The target is a winged helix-turn-helix domain-containing protein from Vitreoscilla sp., a member of a fold family best known for binding DNA. The binder is a nanobody, a single antibody domain whose three loops (CDR1, CDR2 and CDR3) usually do most of the gripping. Residues are numbered straight along each chain as shown, not by an antibody scheme.

Target sequence: MEQVCMNSNSNQASTSHTKAILAYMQQGHALTSLDALRLFGCLRLAARIADIKALGYPVHTRKIKVGGKTVAQYSLFSGE

Starting binder, the first working design: QVQLQESGGGLVQAGGSLRLSCKASGITSSIDVMTWYRQAPGKERELVALIFSNGRTNTVDSVKGRFTISRDNVQNTVYLEMNNLKPEDTAVYYCNAFDLDYLESYWGQGTQVTVSS

Folding the sequences together gives this model.
Amino acid sequence: MEQVCMNSNSNQASTSHTKAILAYMQQGHALTSLDALRLFGCLRLAARIADIKALGYPVHTRKIKVGGKTVAQYSLFSGE
Amino acid sequence: QVQLQESGGGLVQAGGSLRLSCKASGITSSIDVMTWYRQAPGKERELVALIFSNGRTNTVDSVKGRFTISRDNVQNTVYLEMNNLKPEDTAVYYCNAFDLDYLESYWGQGTQVTVSS
Repeated sequence: MEQVCMNSNSNQASTSHTKAILAYMQQGHALTSLDALRLFGCLRLAARIADIKALGYPVHTRKIKVGGKTVAQYSLFSGE
Repeated sequence: QVQLQESGGGLVQAGGSLRLSCKASGITSSIDVMTWYRQAPGKERELVALIFSNGRTNTVDSVKGRFTISRDNVQNTVYLEMNNLKPEDTAVYYCNAFDLDYLESYWGQGTQVTVSS
């Protein structure tokens, strides 16, 4: 029998997105929902950010303009 | 199971130095990043610096040039060398590791750093 720790498609997908997004931000990158979609296929960035916060990681949120719209940008670093 | 133990905190006068240590046990190859956070009274926990297993580091601008993170992969220990300490550096300092395989965050119990003016 195959040993699989995560078999649910929705749980596996959200878990994969959470770890990819956290690792990306730990490298010093910031991201918006469009970035998360383009890089990871993630449609629910805000939910993944909530999961990251529940793991104890503070997440900085900044409002930026993209194409005339104000969107949230998330990062672990609040630097310049 | 990863366990983290911080040490090296204490009381120091402004302008002084401290070296914090975080000894990790149970580290596996799935833990690439180890991080120092700090939390001052009444404030949110904040990232200070992190280090990858390959030695690459990121440090927040507010402490850049004063704090240096390093690691010893043989001893599974991460250090935070803090120089030119200021009263605003007063906080509990936490070590953190993230296990990619289990998606689990591990936190130490913290070490108090107090910088008197």

The site combines helix residues (Thr15, Lys19, Ala20, Leu22, Ala23, Gln26, Gln27, Leu55) with loop residues (Gly28, Gly56, Tyr57, Pro58, Leu76, Phe77). It is a mixed surface: greasy patches, polar glutamines and a positive lysine. In the starting model, CDR2 lies over Gln26, Gln27 and Phe77, while CDR3 spans Lys19, Leu22, Leu55 and Tyr57.

All structures here are modelled, and each verdict on binding is computed from the modelled interface, not measured.

Mutant 1: p.Phe98Leu with p.Ser105Leu

Both positions are in CDR3. The binder's Phe98 touches target Leu22, Leu55 and Tyr57; its Ser105 contacts Leu55 and Tyr57 and hydrogen-bonds to the backbone of Leu55. Where does the double mutant land relative to the working design?

Prediction: Below it, so the working design stays. The model doesn't place either new leucine reliably. Losing the aromatic ring at 98 may hurt, but the pair can't tell us which mutation is to blame.

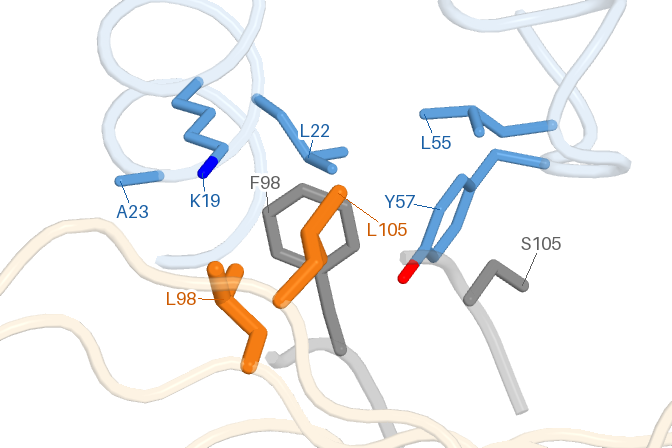
Close-up of p.Phe98Leu and p.Ser105Leu (old side chains gray, new ones orange) near target Lys19, Leu22, Ala23, Leu55 and Tyr57 (blue). Each close-up shows one of several predicted models, with close polar atoms joined by dashes; the text goes by what most predictions agree on, which may be fewer bonds.

Mutant 2: p.Val33Thr with p.Asp101Ser

Val33, in CDR1, rests against target Gln26. Asp101, in CDR3, has no steady contact with the target. What happens to binding if we go with both mutations?

Prediction: It gets weaker, and the working design is kept. Neither new side chain settles into a trustworthy position. Threonine is more polar than valine, which may suit position 33 less, though the pair doesn't separate the two effects.

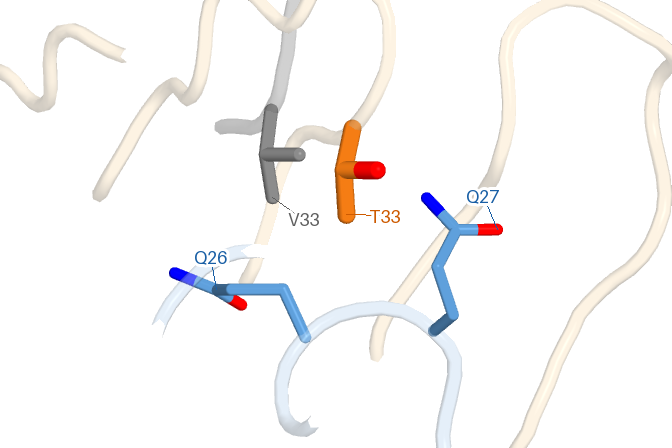
Close-up of p.Val33Thr near target Gln26 and Gln27.

Mutant 3: p.Asn58Met with p.Leu100Trp

Asn58, in CDR2, touches target Phe77 and hydrogen-bonds to the backbone of Gln26 and Gln27. Leu100, in CDR3, lies on Lys19 and bonds to it through its own backbone. If you can, please tell me: with this double mutant, does the binder become less sticky toward the target?

Prediction: No, it becomes much stickier, and this mutant is the new working design. Met58 now covers Gln27, Gly28 and Phe77, and Trp100 reaches Lys19 and Ala23. Binder Arg45 also gains a hydrogen bond to the backbone of Gly56. Larger nonpolar surfaces may explain the gain, but the credit is shared.

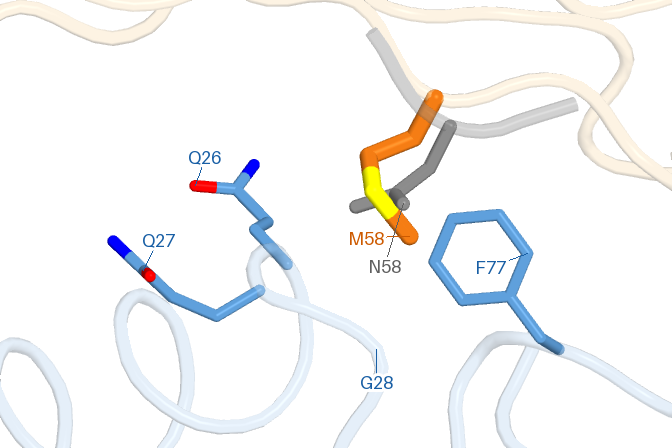
Close-up of p.Asn58Met near target Gln26, Gln27, Gly28 and Phe77.

Mutant 4: p.Asp101Ser

This CDR3 mutation returns, now alone. Asp101 still has no steady contact with the target. If the binder carried p.Asp101Ser, would its binding get stronger?

Prediction: No, it would stay about the same, and the working design doesn't change. Ser101 makes no steady contact either, which fits a position away from the interface. This hints that p.Val33Thr was the costly half of the earlier pair, although the background has since changed.

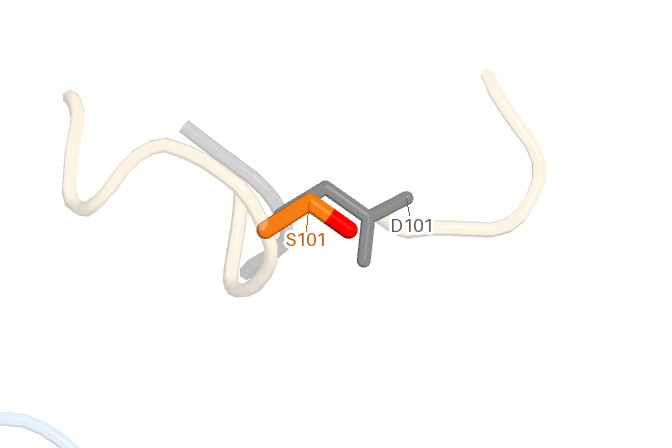
Close-up of p.Asp101Ser, with no target residue close enough to be drawn.

Mutant 5: p.Met58Ile

Met58, in CDR2, covers target Gln27, Gly28 and Phe77. Where does the p.Met58Ile mutant land relative to the working design?

Prediction: On par, so methionine stays. Ile58 keeps Gln27 and Phe77 but loses Gly28, and Arg45 loses its bond to the Gly56 backbone. Isoleucine is also nonpolar, which may be why so little changes.

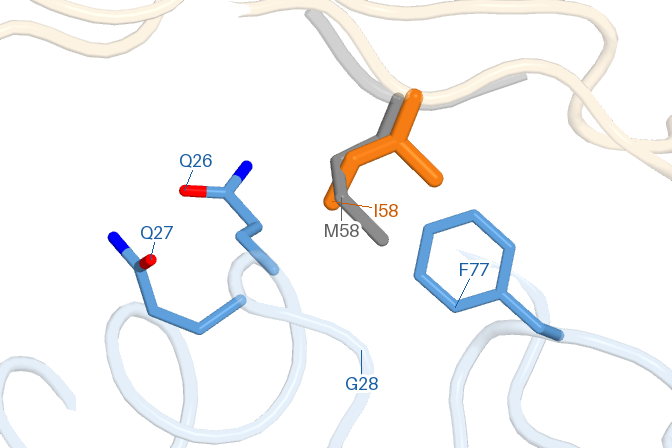
Close-up of p.Met58Ile near target Gln26, Gln27, Gly28 and Phe77.

Mutant 6: p.Trp100Lys

Trp100, in CDR3, lies against target Lys19 and Ala23. What happens to binding if we go with p.Trp100Lys?

Prediction: It gets much weaker, and the working design stands. The model gives Lys100 no dependable position. A likely reason is charge: a positive side chain is being put beside the target's own positive Lys19.

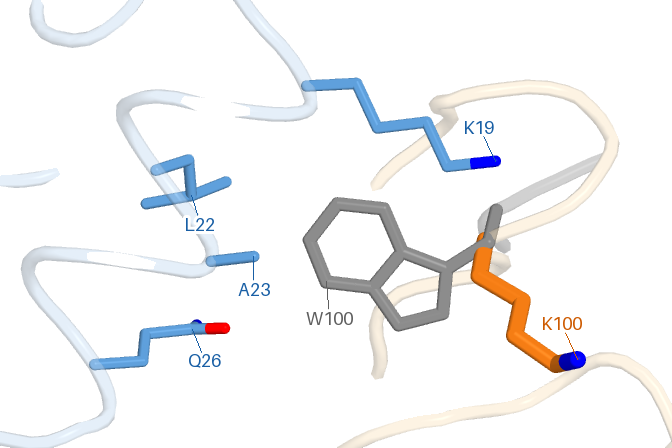
Close-up of p.Trp100Lys, laid onto the earlier design's pose, near target Lys19, Leu22, Ala23 and Gln26.

Mutant 7: p.Leu50His with p.Phe98Trp

Leu50, in CDR2, touches target Gln26 and Phe77. Phe98, in CDR3, touches Leu22 and Tyr57. If you can, please tell me: with this double mutant, does the binder become less sticky toward the target?

Prediction: Yes, far less sticky, so neither mutation is carried forward. Both new side chains are poorly resolved in the model. Histidine is more polar than leucine and may suit the greasy side of Phe77 less, but the larger ring at 98 could equally be at fault.

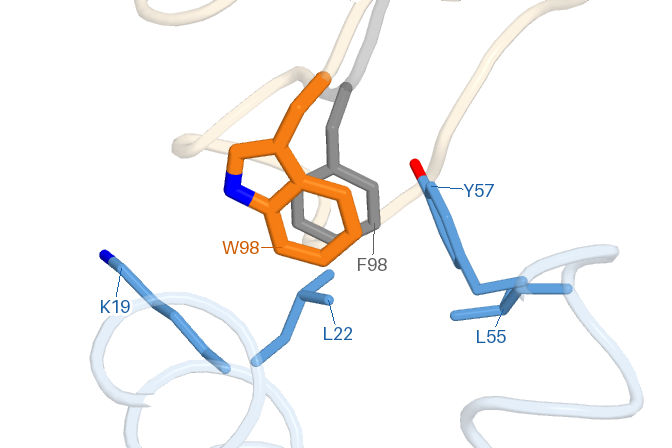
Close-up of p.Phe98Trp, laid onto the earlier design's pose, near target Lys19, Leu22, Leu55 and Tyr57.

Mutant 8: p.Met58Gln

Met58 again starts on target Gln27, Gly28 and Phe77. If the binder carried p.Met58Gln, would its binding get stronger?

Prediction: No, it would weaken, and Met58 remains. Gln58 still touches Phe77 and gains a hydrogen bond to the backbone of Gln27. That bond seems not to repay the loss of a nonpolar side chain.

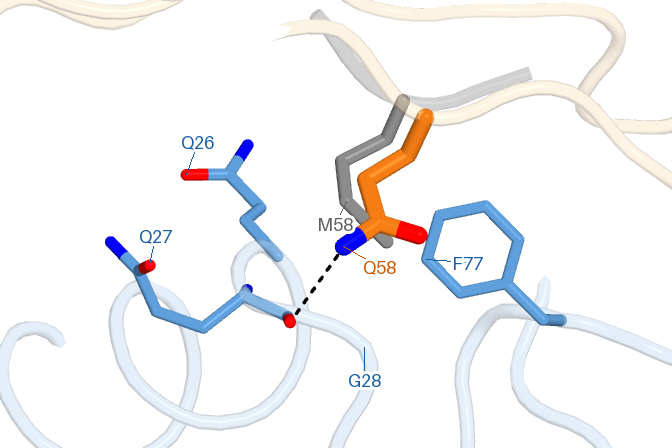
Close-up of p.Met58Gln near target Gln26, Gln27, Gly28 and Phe77.

Mutant 9: p.Phe52Gln

Phe52, in CDR2, lies against target Gln27. Where does the p.Phe52Gln mutant land relative to the working design?

Prediction: Far below it, so Phe52 stays. Gln52 keeps only a faint contact with Gln27. Elsewhere, Phe98 gains Leu55, but Arg45 loses its Gly56 bond and Trp107 loses Tyr57. The broad aromatic face probably matters more here than an added polar group.

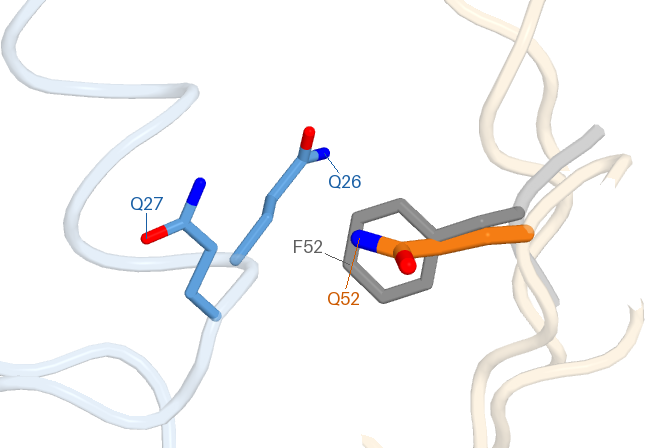
Close-up of p.Phe52Gln near target Gln26 and Gln27.

Mutant 10: p.Asn96Val

Asn96, in CDR3, touches target Tyr57 and hydrogen-bonds to it. What happens to binding if we go with p.Asn96Val?

Prediction: It gets much weaker, and the working design is unchanged. Val96 has no clear placement in the model. Valine's side chain cannot hydrogen-bond, so losing the link to Tyr57 is a plausible cause.

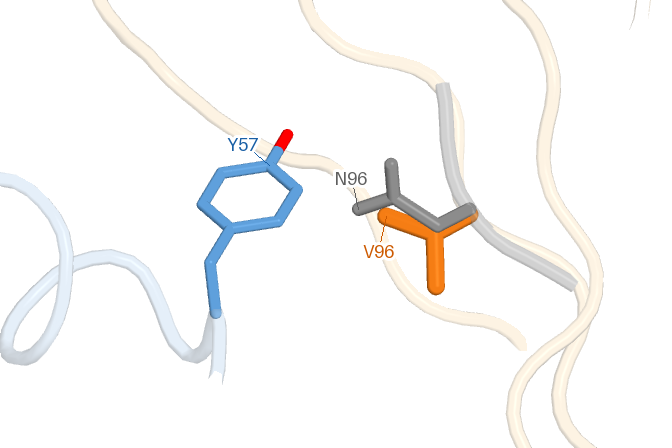
Close-up of p.Asn96Val, laid onto the earlier design's pose, near target Tyr57.

Mutant 11: p.Leu50Val

Leu50 bridges target Gln26 and Phe77. If you can, please tell me: with the p.Leu50Val mutant, does the binder become less sticky toward the target?

Prediction: Yes, much less sticky, so Leu50 is retained. Val50 holds on to Phe77 but not Gln26, which Phe52 now touches instead. Arg45 also loses Pro58, and Ser105 loses its packing against Leu55. Valine is smaller, and probably fills this spot less well.

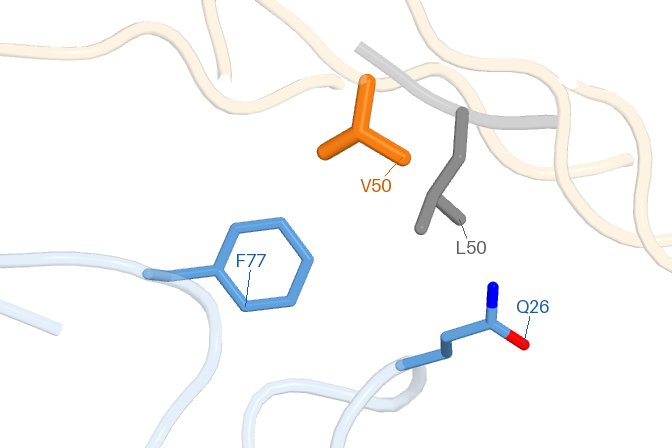
Close-up of p.Leu50Val near target Gln26 and Phe77.

Mutant 12: p.Arg56Asn

Arg56, in CDR2, makes only marginal contact with target Gln27. If the binder carried p.Arg56Asn, would its binding get stronger?

Prediction: No, it would weaken sharply, and Arg56 is kept. Asn56 has no reliable position. Asparagine is shorter and uncharged, but so slight a starting contact doesn't explain so large a drop.

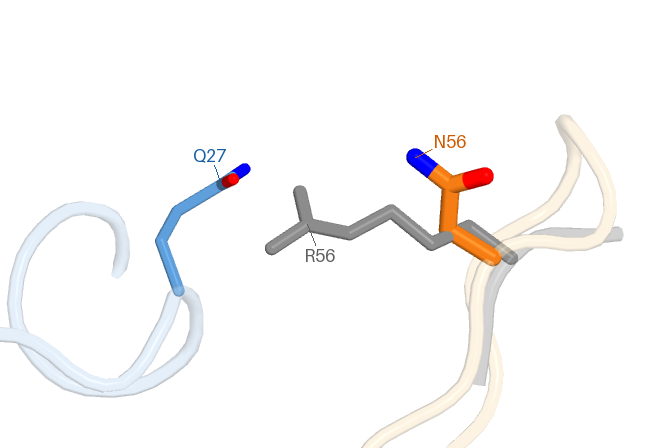
Close-up of p.Arg56Asn near target Gln27.

Mutant 13: p.Leu50Tyr with p.Met58Leu

Both are CDR2 positions facing target Phe77; Leu50 also touches Gln26, and Met58 also touches Gln27 and Gly28. Where does the double mutant land relative to the working design?

Prediction: Far below it, and neither mutation is adopted. The model is unsure of both side chains. Tyrosine may be too bulky for position 50, but the effect of leucine at 58 can't be separated out.

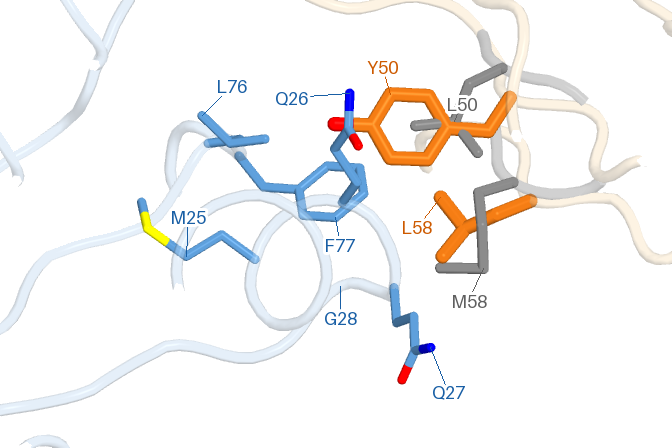
Close-up of p.Leu50Tyr and p.Met58Leu near target Met25, Gln26, Gln27, Gly28, Leu76 and Phe77.

Mutant 14: p.Leu103Asn

Leu103, in CDR3, touches target Thr15 and Lys19. What happens to binding if we go with p.Leu103Asn?

Prediction: It improves, and this mutant becomes the working design. Asn103 keeps both contacts and adds a hydrogen bond to Lys19, although Trp100 loses Ala23. A polar side chain probably suits these polar neighbors better.

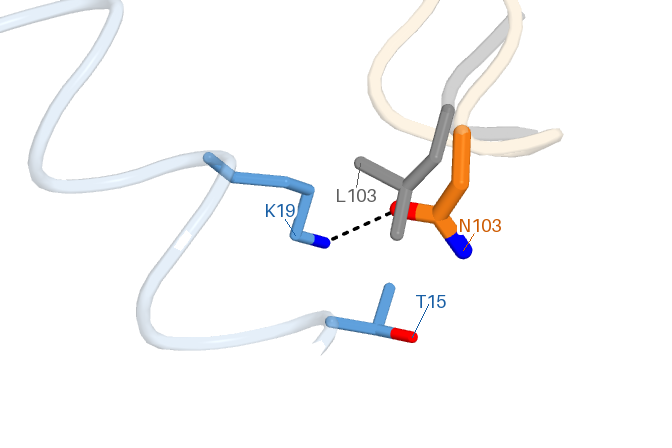
Close-up of p.Leu103Asn near target Thr15 and Lys19.

Mutant 15: p.Met58Tyr

Met58 still covers target Gln27, Gly28 and Phe77. If you can, please tell me: with the p.Met58Tyr mutant, does the binder become less sticky toward the target?

Prediction: Yes, far less sticky, so Met58 stays. Tyr58 isn't confidently positioned. Its large, rigid ring may be hard to accommodate here.

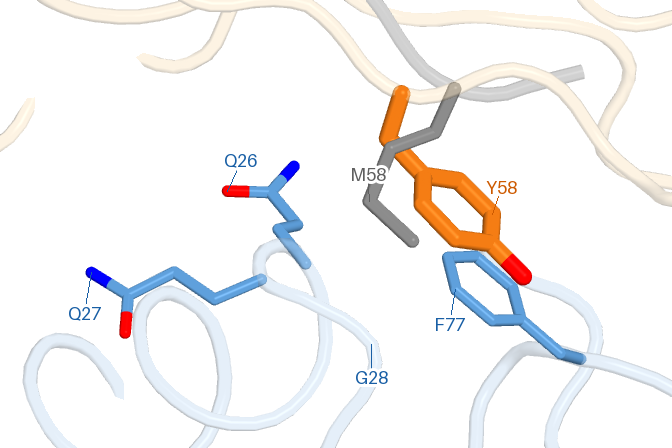
Close-up of p.Met58Tyr near target Gln26, Gln27, Gly28 and Phe77.

Mutant 16: p.Ser105Ala

Ser105, in CDR3, touches target Leu55 and Tyr57, and hydrogen-bonds to both Tyr57 and the backbone of Leu55. If the binder carried p.Ser105Ala, would its binding get stronger?

Prediction: Yes, it would get stronger, and this mutant is the new working design. Ala105 still touches Leu55 and Tyr57 but gives up both hydrogen bonds. The contacts alone don't explain the gain; perhaps a small nonpolar side chain simply suits these neighbors.

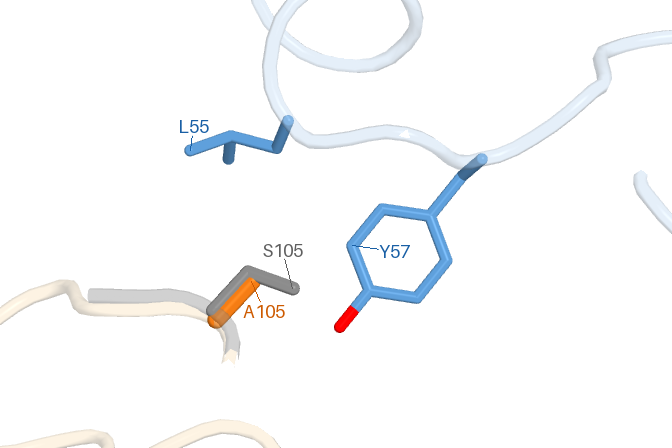
Close-up of p.Ser105Ala near target Leu55 and Tyr57.

Mutant 17: p.Met58Phe

Met58 holds the same three target residues, Gln27, Gly28 and Phe77. Where does the p.Met58Phe mutant land relative to the working design?

Prediction: Below it, so Met58 stays. Phe58 keeps Gln27 and Phe77 but not Gly28. Isoleucine lost Gly28 too without a penalty, so the stiff aromatic ring is the likelier problem.

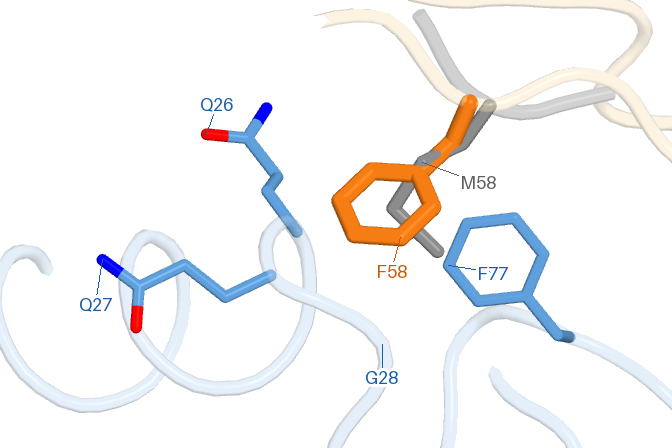
Close-up of p.Met58Phe near target Gln26, Gln27, Gly28 and Phe77.

What this target wants from a binder

The best design overall is the p.Ser105Ala mutant, which also carries Met58, Trp100 and Asn103. It is predicted to bind far better than the starting binder.

Final binder: QVQLQESGGGLVQAGGSLRLSCKASGITSSIDVMTWYRQAPGKERELVALIFSNGRTMTVDSVKGRFTISRDNVQNTVYLEMNNLKPEDTAVYYCNAFDWDYNEAYWGQGTQVTVSS

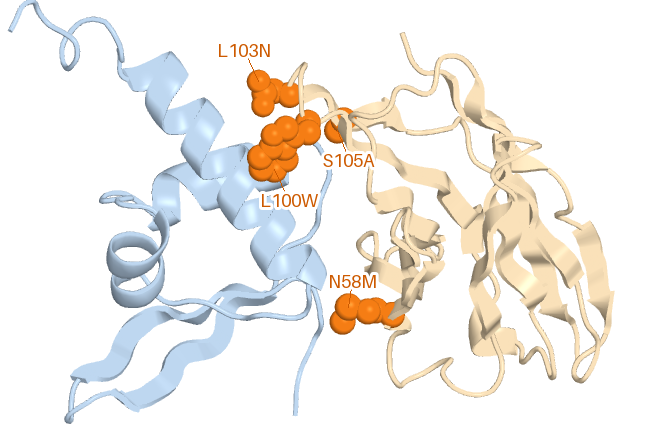
The whole final complex, with the target pale blue, the binder pale orange, and side chains that differ from the start shown as orange spheres.

Over Gln26, Gln27 and Phe77, the predictions favor a nonpolar CDR2. Position 50 wants leucine: valine alone is much worse, and histidine and tyrosine both fail, though only in pairs. Position 58 favors a flexible or branched nonpolar side chain, methionine or isoleucine; glutamine, phenylalanine and tyrosine all cost binding, and leucine is unresolved. Phe52 should stay aromatic rather than become glutamine. Arg56 is worth keeping, and in the final model it hydrogen-bonds to Gln27.

Around Tyr57 and Leu55, the predictions favor Asn96 for its hydrogen bond and a small alanine at 105. Phe98 looks best left alone, but its replacements were only tried alongside other mutations.

Near Lys19, they favor tryptophan at 100 and asparagine at 103, and warn against a positive charge at 100. Tryptophan's own share of the early gain remains uncertain, because it arrived with Met58.

Val33 is probably worth keeping, on indirect evidence. Position 101 tolerates serine, so it seems a poor place to look for gains.